The target is the bacterial glycine cleavage system H protein.

Target sequence: MSKANGCDLPEDLYYLIEKHVWARPDGDEVIIGLTDVAQNMAKTIISVSLKAAAKPIKRGRSLATVESGKWVGPVPCPVEGEVISVNERLMTSPGLLNSDPYGEGWVARVRPNDWSSDVTELVTGADGVGAYREFLDAEGIVCSD

Starting binder: RLLEKFKDPSGMVSDDELKEFASLVTGEKKFSDDEVRVMKRVYAEYVNNDNDESFESFMKRLAKALREFRRRNQ

Predicted complex (target, then binder):
Amino acid sequence: MSKANGCDLPEDLYYLIEKHVWARPDGDEVIIGLTDVAQNMAKTIISVSLKAAAKPIKRGRSLATVESGKWVGPVPCPVEGEVISVNERLMTSPGLLNSDPYGEGWVARVRPNDWSSDVTELVTGADGVGAYREFLDAEGIVCSD
Amino acid sequence: RLLEKFKDPSGMVSDDELKEFASLVTGEKKFSDDEVRVMKRVYAEYVNNDNDESFESFMKRLAKALREFRRRNQ
């Protein structure tokens, strides 16, 4: 697991850095969630409201709204497509976003209309994690346990 | 910039940012924890609105919600 400033950033994911969103391709779908950076900044997450499945979504629109004691905000979708499923466990167990952001803390599955187009706005691999680190340094963001 | 962050609500905001913004909108300097919870609910509806609530509508709803809360709790 690659780390940047104490935050876990796996090299095999795609990131929308400024929104702290990850995407993992899986067939013709992508799995989407919040990064370890996002959950560390938010601290304990207490509430998640999810978008309904089987609906179209435009790039940048909210898949979910997340609330912690000190933060509130959307999970913006990094692609345009159709929401296939959402992780309903987050409504009863929002702490999964804190404890397992890249696994059981997933937010939604979306089938992109054009992944090859959307992916041009994302970063991945060692270079992508490097870019994320530069962003964290510029913003003064550090993860702590 | 705080104003631009709320005009394009695609990211997470903190309690401190909400209080700063509410101060700009209402002129009030201090807010209770309960008022911050009101702010969070108003913001959550703004960012999750399928019909694209305007920034102006959000500001009006925020001011109204805080005014009504204070009136009830005088």

All structures and binding outcomes here were predicted computationally, and none was measured in an experiment.

## Round 1: Tyr43Lys

Tyr43, in the binder's third helix, rested against the target's Val72. With lysine there, the design was expected to be a much weaker binder than the starting one, which remained the incumbent. It could not be placed reliably on the target. A flexible, charged side chain was probably a poor substitute for an aromatic ring against valine.

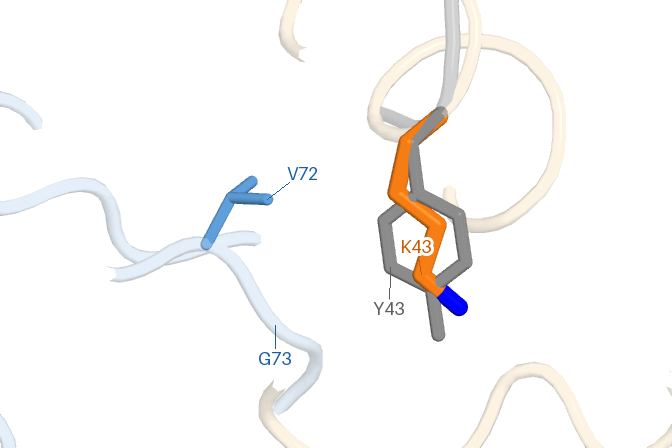
Tyr43Lys near Val72 and Gly73, with the old side chain gray, the new one orange and the target's residues blue. These views use one predicted model apiece and draw its polar contacts as dashes; only those that persist from model to model count as bonds in the text.

## Round 2: Met12Phe, Val13Thr, Asp50Gln

In the binder's first loop, Met12 lay against the target's Trp71, Val72 and Gly73, and Val13 made a backbone hydrogen bond with Val72. In a later loop, Asp50 formed a salt bridge with the target's Lys51. Together the mutations were predicted to diminish binding sharply. The pose became uncertain, perhaps because rigid phenylalanine fitted less well than methionine, or because glutamine lacked the charge for the bridge.

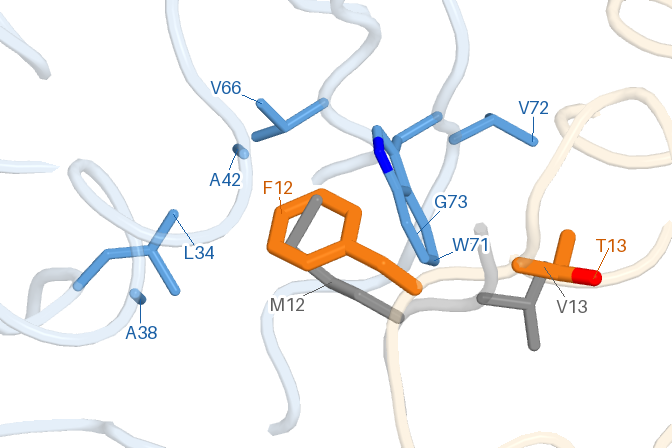
Met12Phe and Val13Thr, with target residues including Trp71, Val72 and Gly73.

## Round 3: Ser14Leu, Tyr43Phe, Ala44Gly

The binder's Ser14 sat against the target's Trp71 and Tyr43 against Val72, while Ala44 only grazed Thr65 and Val72. This variant was expected to be a weaker binder, and no dependable pose emerged. Phenylalanine kept the ring, but leucine added bulk and glycine may have loosened the third helix.

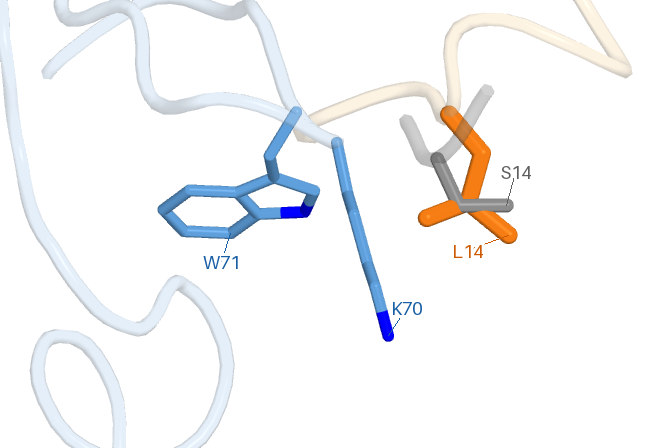
Ser14Leu beside the target's Lys70 and Trp71.

## Round 4: Ser10Asn, Glu17Arg, Tyr43Leu

Ser10 of the binder hydrogen-bonded to the target's Lys19, Glu17 in the second helix brushed Trp71, and Tyr43 covered Val72. The combination was predicted to diminish binding greatly, leaving the binder's placement unresolved. Losing the ring at 43 would fit round 1, though either of the other mutations could have been responsible.

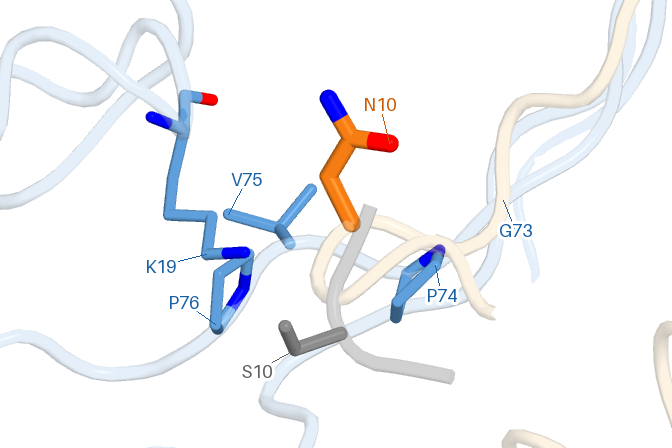
Ser10Asn, laid onto the earlier design's pose, near the target's Lys19, Pro74 and Pro76.

## Round 5: Asp15Lys, Leu18Val, Lys40Arg

The binder's Asp15 lay against the target's Lys70, their backbones hydrogen-bonded, and Leu18 skimmed Val72. Lys40, in the third helix, touched Glu67 and Val72 and hydrogen-bonded to the backbone of Ser68 and Gly69. A weaker binder was expected from these mutations, and its pose was unreliable. Lysine at 15 may have repelled Lys70, and arginine's broad tip may not have fitted where lysine's had.

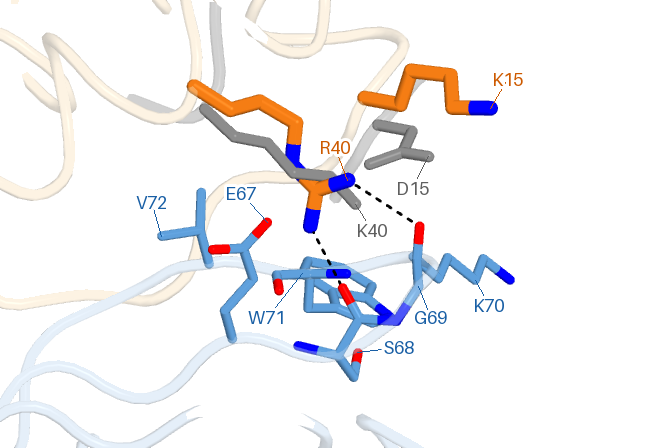
Lys40Arg and Asp15Lys along the target's Glu67 to Val72.

## Round 6: Val13Tyr, Lys40Ile, Asp50Tyr

Binder residues Val13, Lys40 and Asp50 respectively paired with the target's Val72 backbone, bonded to the Ser68–Gly69 backbone and bridged to Lys51. Replacing them was predicted to diminish binding. No trustworthy pose was found, but isoleucine has no side-chain hydrogen-bond donor and tyrosine no negative charge, so polar anchors were probably lost.

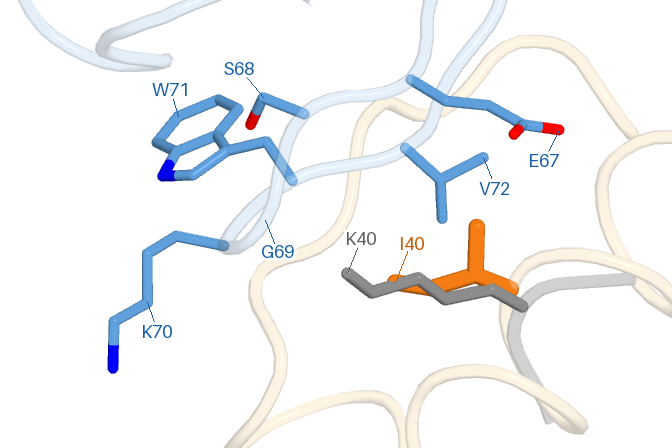
Lys40Ile near the target's Glu67, Ser68, Gly69 and Val72.

## Round 7: Asn48Gly

Asn48, at the end of the binder's third helix, made only glancing contact with the target's Thr65. Glycine was predicted to leave binding about the same, and the starting design stayed the incumbent. The faint contact persisted and the binder's Asn49 came to rest on the target's Lys51. The side chain at 48 apparently contributed little.

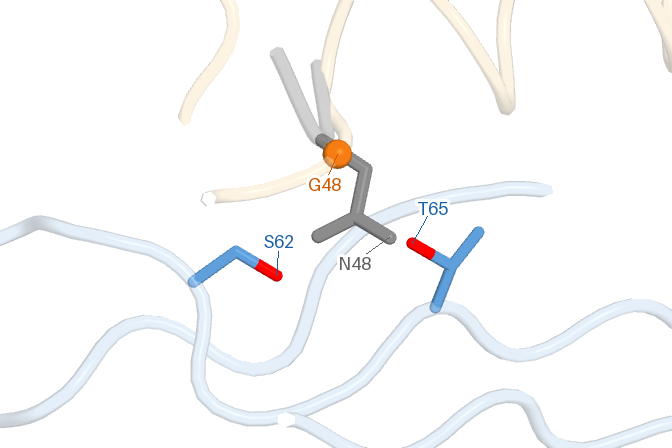
Asn48Gly near the target's Ser62 and Thr65.

## Round 8: Met12Phe, Val13Gly, Glu17Lys

The binder's Met12 and Val13 held the target's Trp71–Gly73 strand through packing and backbone pairing, with Glu17 at the fringe of Trp71. The result was expected to be a far weaker binder, and its position on the target was uncertain. Glycine may have made the pairing segment too flexible. Met12Phe recurred from round 2, which made it suspect without isolating it.

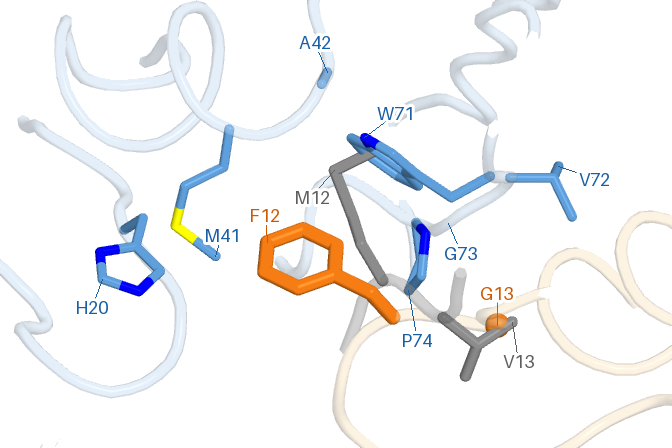
Met12Phe and Val13Gly, with target residues including Trp71, Val72, Gly73 and Pro74.

## Round 9: Ser10Ile, Gly11Ile, Ser14Phe

In the binder, Ser10 bonded to the target's Lys19, Gly11 lay loosely by Lys19 and Val72–Pro74, and Ser14 met Trp71. These substitutions were predicted to diminish binding, and gave no well-defined complex. Large hydrophobic groups could not replace serine's hydrogen bond and may have crowded the loop.

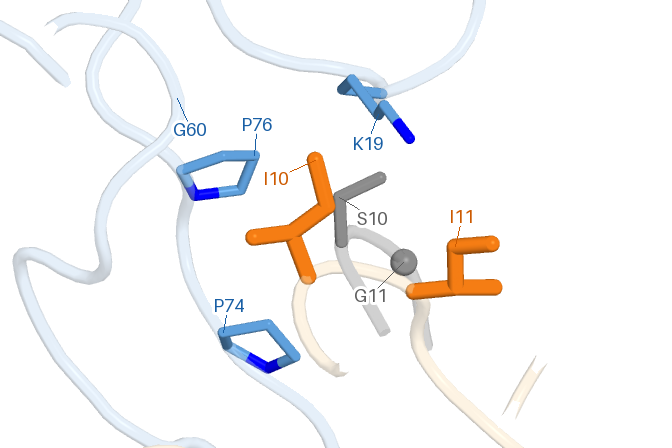
Ser10Ile and Gly11Ile, with the target's Lys19, Gly60, Pro74 and Pro76.

## Round 10: Glu17Leu, Asp50Arg, Asp52Leu

The binder's Asp50 and Asp52 formed salt bridges with the target's Lys51 and Arg61, while Glu17 scarcely reached Trp71. The variant was expected to be a weaker binder. Its pose was in doubt, plausibly because an acidic loop facing basic residues had turned positive.

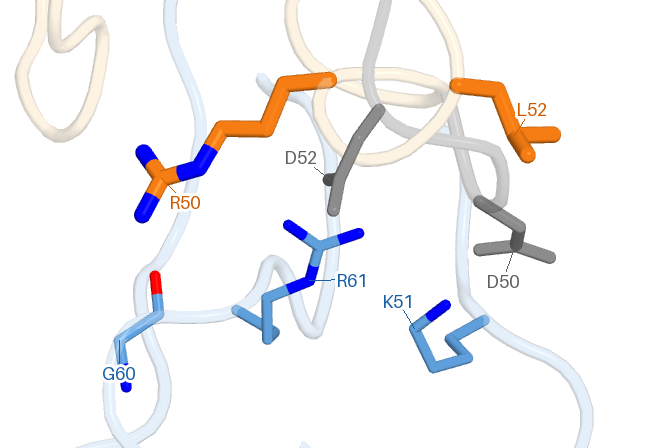
Asp50Arg and Asp52Leu, laid onto the earlier design's pose, near the target's Lys51 and Arg61.

## Round 11: Gly11Asn, Glu28Arg, Val47Ala

The binder's Gly11 had only light contact with the target's Lys19 and Val72–Pro74, Glu28 had no lasting contact, and Val47 leaned on Pro74. This set was predicted to boost binding greatly, and it became the incumbent.

Asn11 now hydrogen-bonded to Lys19, Ala47 still touched Pro74, and Arg28 stayed off the interface. Elsewhere in the binder, Asp8 gained a salt bridge with Lys19, Ser10 settled against the target's Pro76, and Met12 let go of Val72. The richer polar network around Lys19 was a likely reason, although no mutation was tested alone.

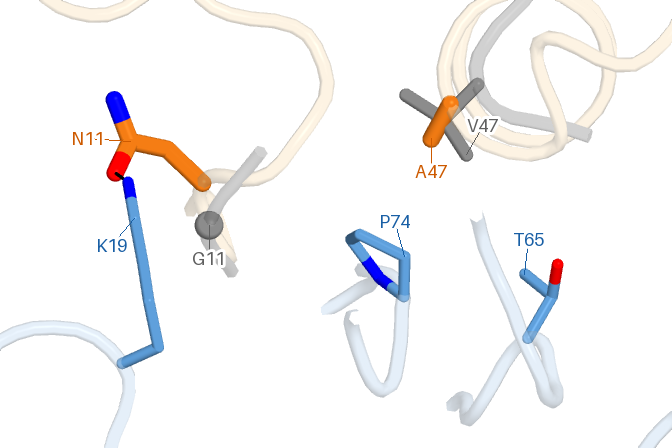
Gly11Asn and Val47Ala with the target's Lys19, Thr65 and Pro74.

## Round 12: Asp15Asn

Asp15, at the start of the binder's second helix, packed against the target's Lys70 and paired with its backbone. With asparagine, the design was expected to be a stronger binder, and it took over as incumbent. Asn15 kept those contacts and added a hydrogen bond to the backbone of the target's Gly69. The likely reason was that an amide can donate to a carbonyl, which a charged carboxylate cannot.

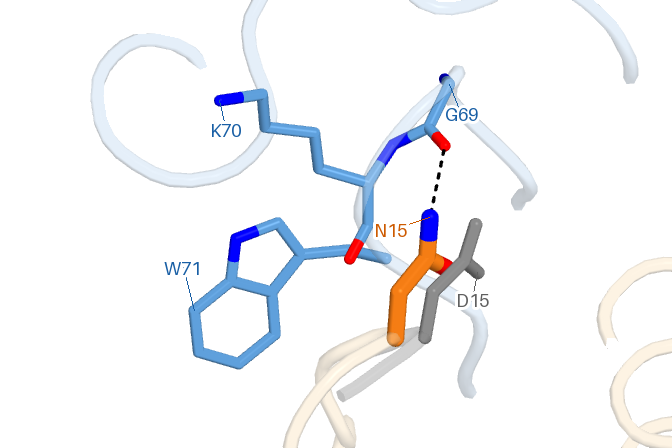
Asp15Asn beside the target's Gly69, Lys70 and Trp71.

## Round 13: Asn51Glu

The binder's loop residue Asn51 had no persistent contact with the target. Glutamate made no appreciable difference to predicted binding and was not kept. It too found no partner, suggesting that extra negative charge in this loop offered little without one.

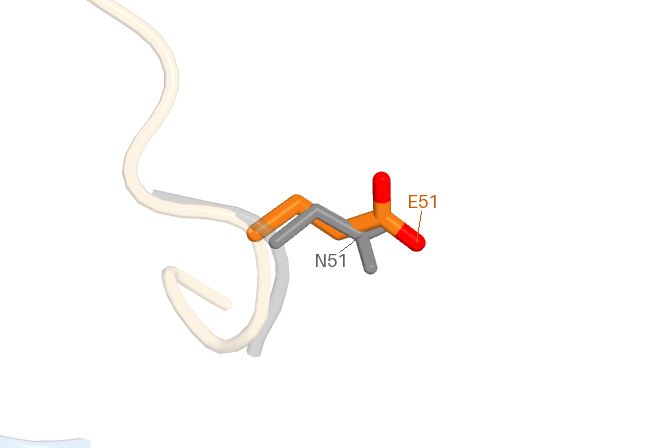
Asn51Glu, with no target residue close enough to be drawn.

## Round 14: Asp52Gly

Asp52 of the binder was salt-bridged to the target's Arg61. The glycine variant was expected to bind about as well as the incumbent, which was retained. Only a faint contact with Arg61 remained, so the bridge seemed dispensable here, perhaps because water competed for both charges.

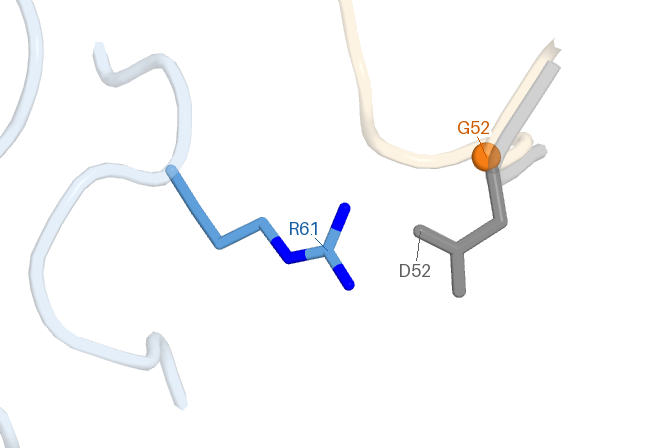
Asp52Gly beside the target's Arg61.

## Round 15: Asn11Ser, Lys40Asp, Asp52Arg

The binder's Asn11 bonded to the target's Lys19, Lys40 reached past Glu67 to the Ser68–Gly69 backbone, and Asp52 paired with Arg61. Changing all three was predicted to diminish binding severely. Ser11 lost the hydrogen bond and Arg52 hardly met Arg61. Asp40 still touched Val72, but lost the backbone bonds and put a negative charge beside Glu67. Since the Arg61 bridge had seemed dispensable, positions 40 and 11 were the likelier causes.

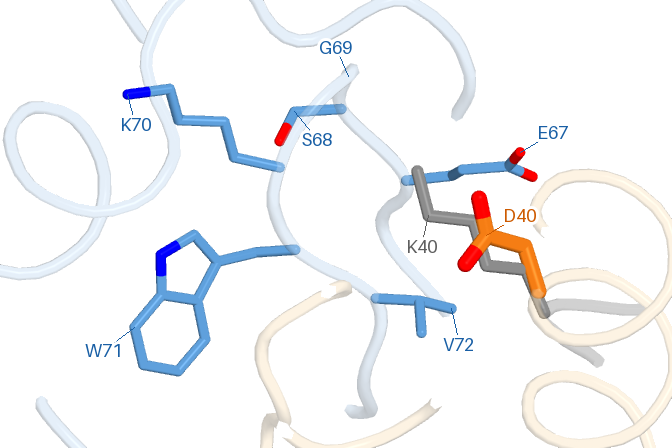
Lys40Asp near the target's Glu67, Ser68, Gly69 and Val72.

## Round 16: Asp8Ser, Asn48Ser, Asn49Ser

In the incumbent, Asp8 bridged to the target's Lys19 and Asn48 brushed Ser62 and Thr65. Asn49 lay against Arg61, hydrogen-bonding to it through its own backbone, and also bonded to the backbone of Ser62. The serine variant was expected to be a weaker binder. Ser48 behaved as before, but Ser8 and Ser49 retained only slight contact with Lys19 and Arg61. Serine was probably too short at both sites, and lacked the charge at 8.

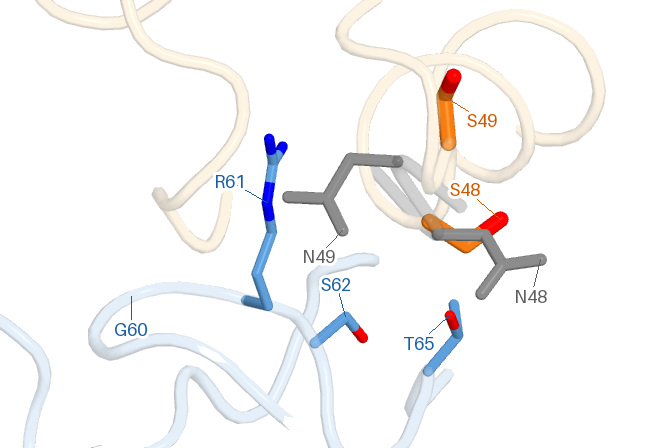
Asn49Ser and Asn48Ser near the target's Arg61, Ser62 and Thr65.

## Round 17: Leu24Ile

Leu24, in the binder's second helix, did not regularly touch the target. Predicted binding was essentially unchanged with isoleucine, and the incumbent stood. Ile24 also stayed clear, as suited a conservative swap away from the interface.

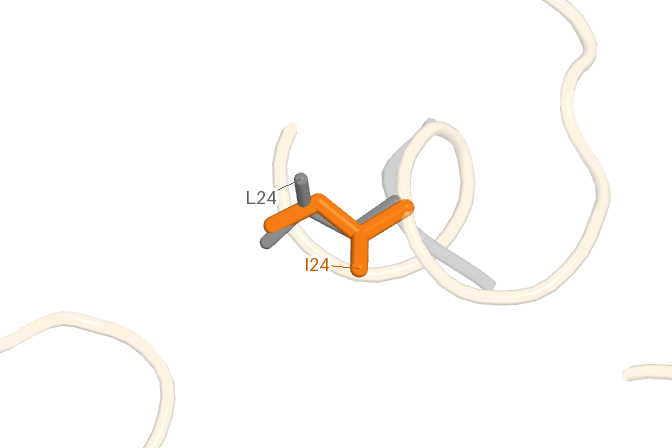
Leu24Ile, with no target residue near enough to be shown.

## What the target wants

The best design came from round 12 and carried Gly11Asn, Asp15Asn, Glu28Arg and Val47Ala. It was expected to be a much stronger binder than the start, with a confidently modelled interface.

Final binder: RLLEKFKDPSNMVSNDELKEFASLVTGRKKFSDDEVRVMKRVYAEYANNDNDESFESFMKRLAKALREFRRRNQ

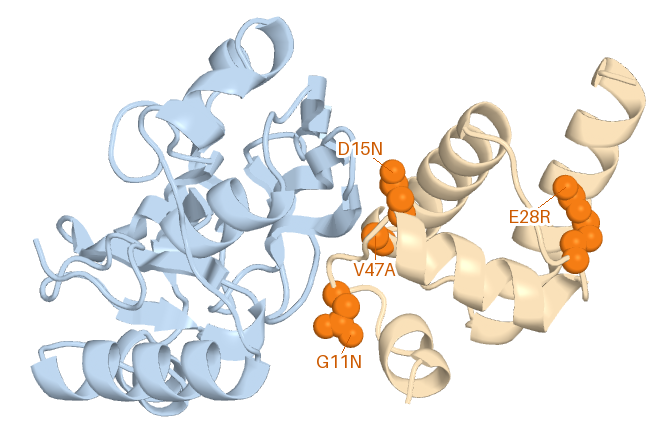
The final complex, with the target pale blue, the binder pale orange and side chains differing from the start as orange spheres.

The predictions favored compact polar partners for the target's Lys19: aspartate at binder position 8, serine at 10 and asparagine at 11. Along the target's Gly69–Gly73 stretch, they favored Met12 and a small Ser14 against Trp71, Val13 for backbone pairing, and a neutral amide at 15. From the third helix, they favored Lys40 reaching the Ser68–Gly69 backbone and Tyr43 over Val72, with alanine sufficient against Pro74. Beyond that helix, the favored design kept Asn49 by the target's Arg61 and Ser62, and Asp50 by Lys51. Binder positions 24, 48, 51 and 52 each tolerated the single substitution tried.

The predictions disfavored lysine at 43 and variants with bulky hydrophobic residues in the 10–14 loop or like charges facing the target's Glu67, Lys70 or Lys51. Apart from Asn15 and Tyr43, these preferences rested on combined mutations and modelled contacts, and so were less certain.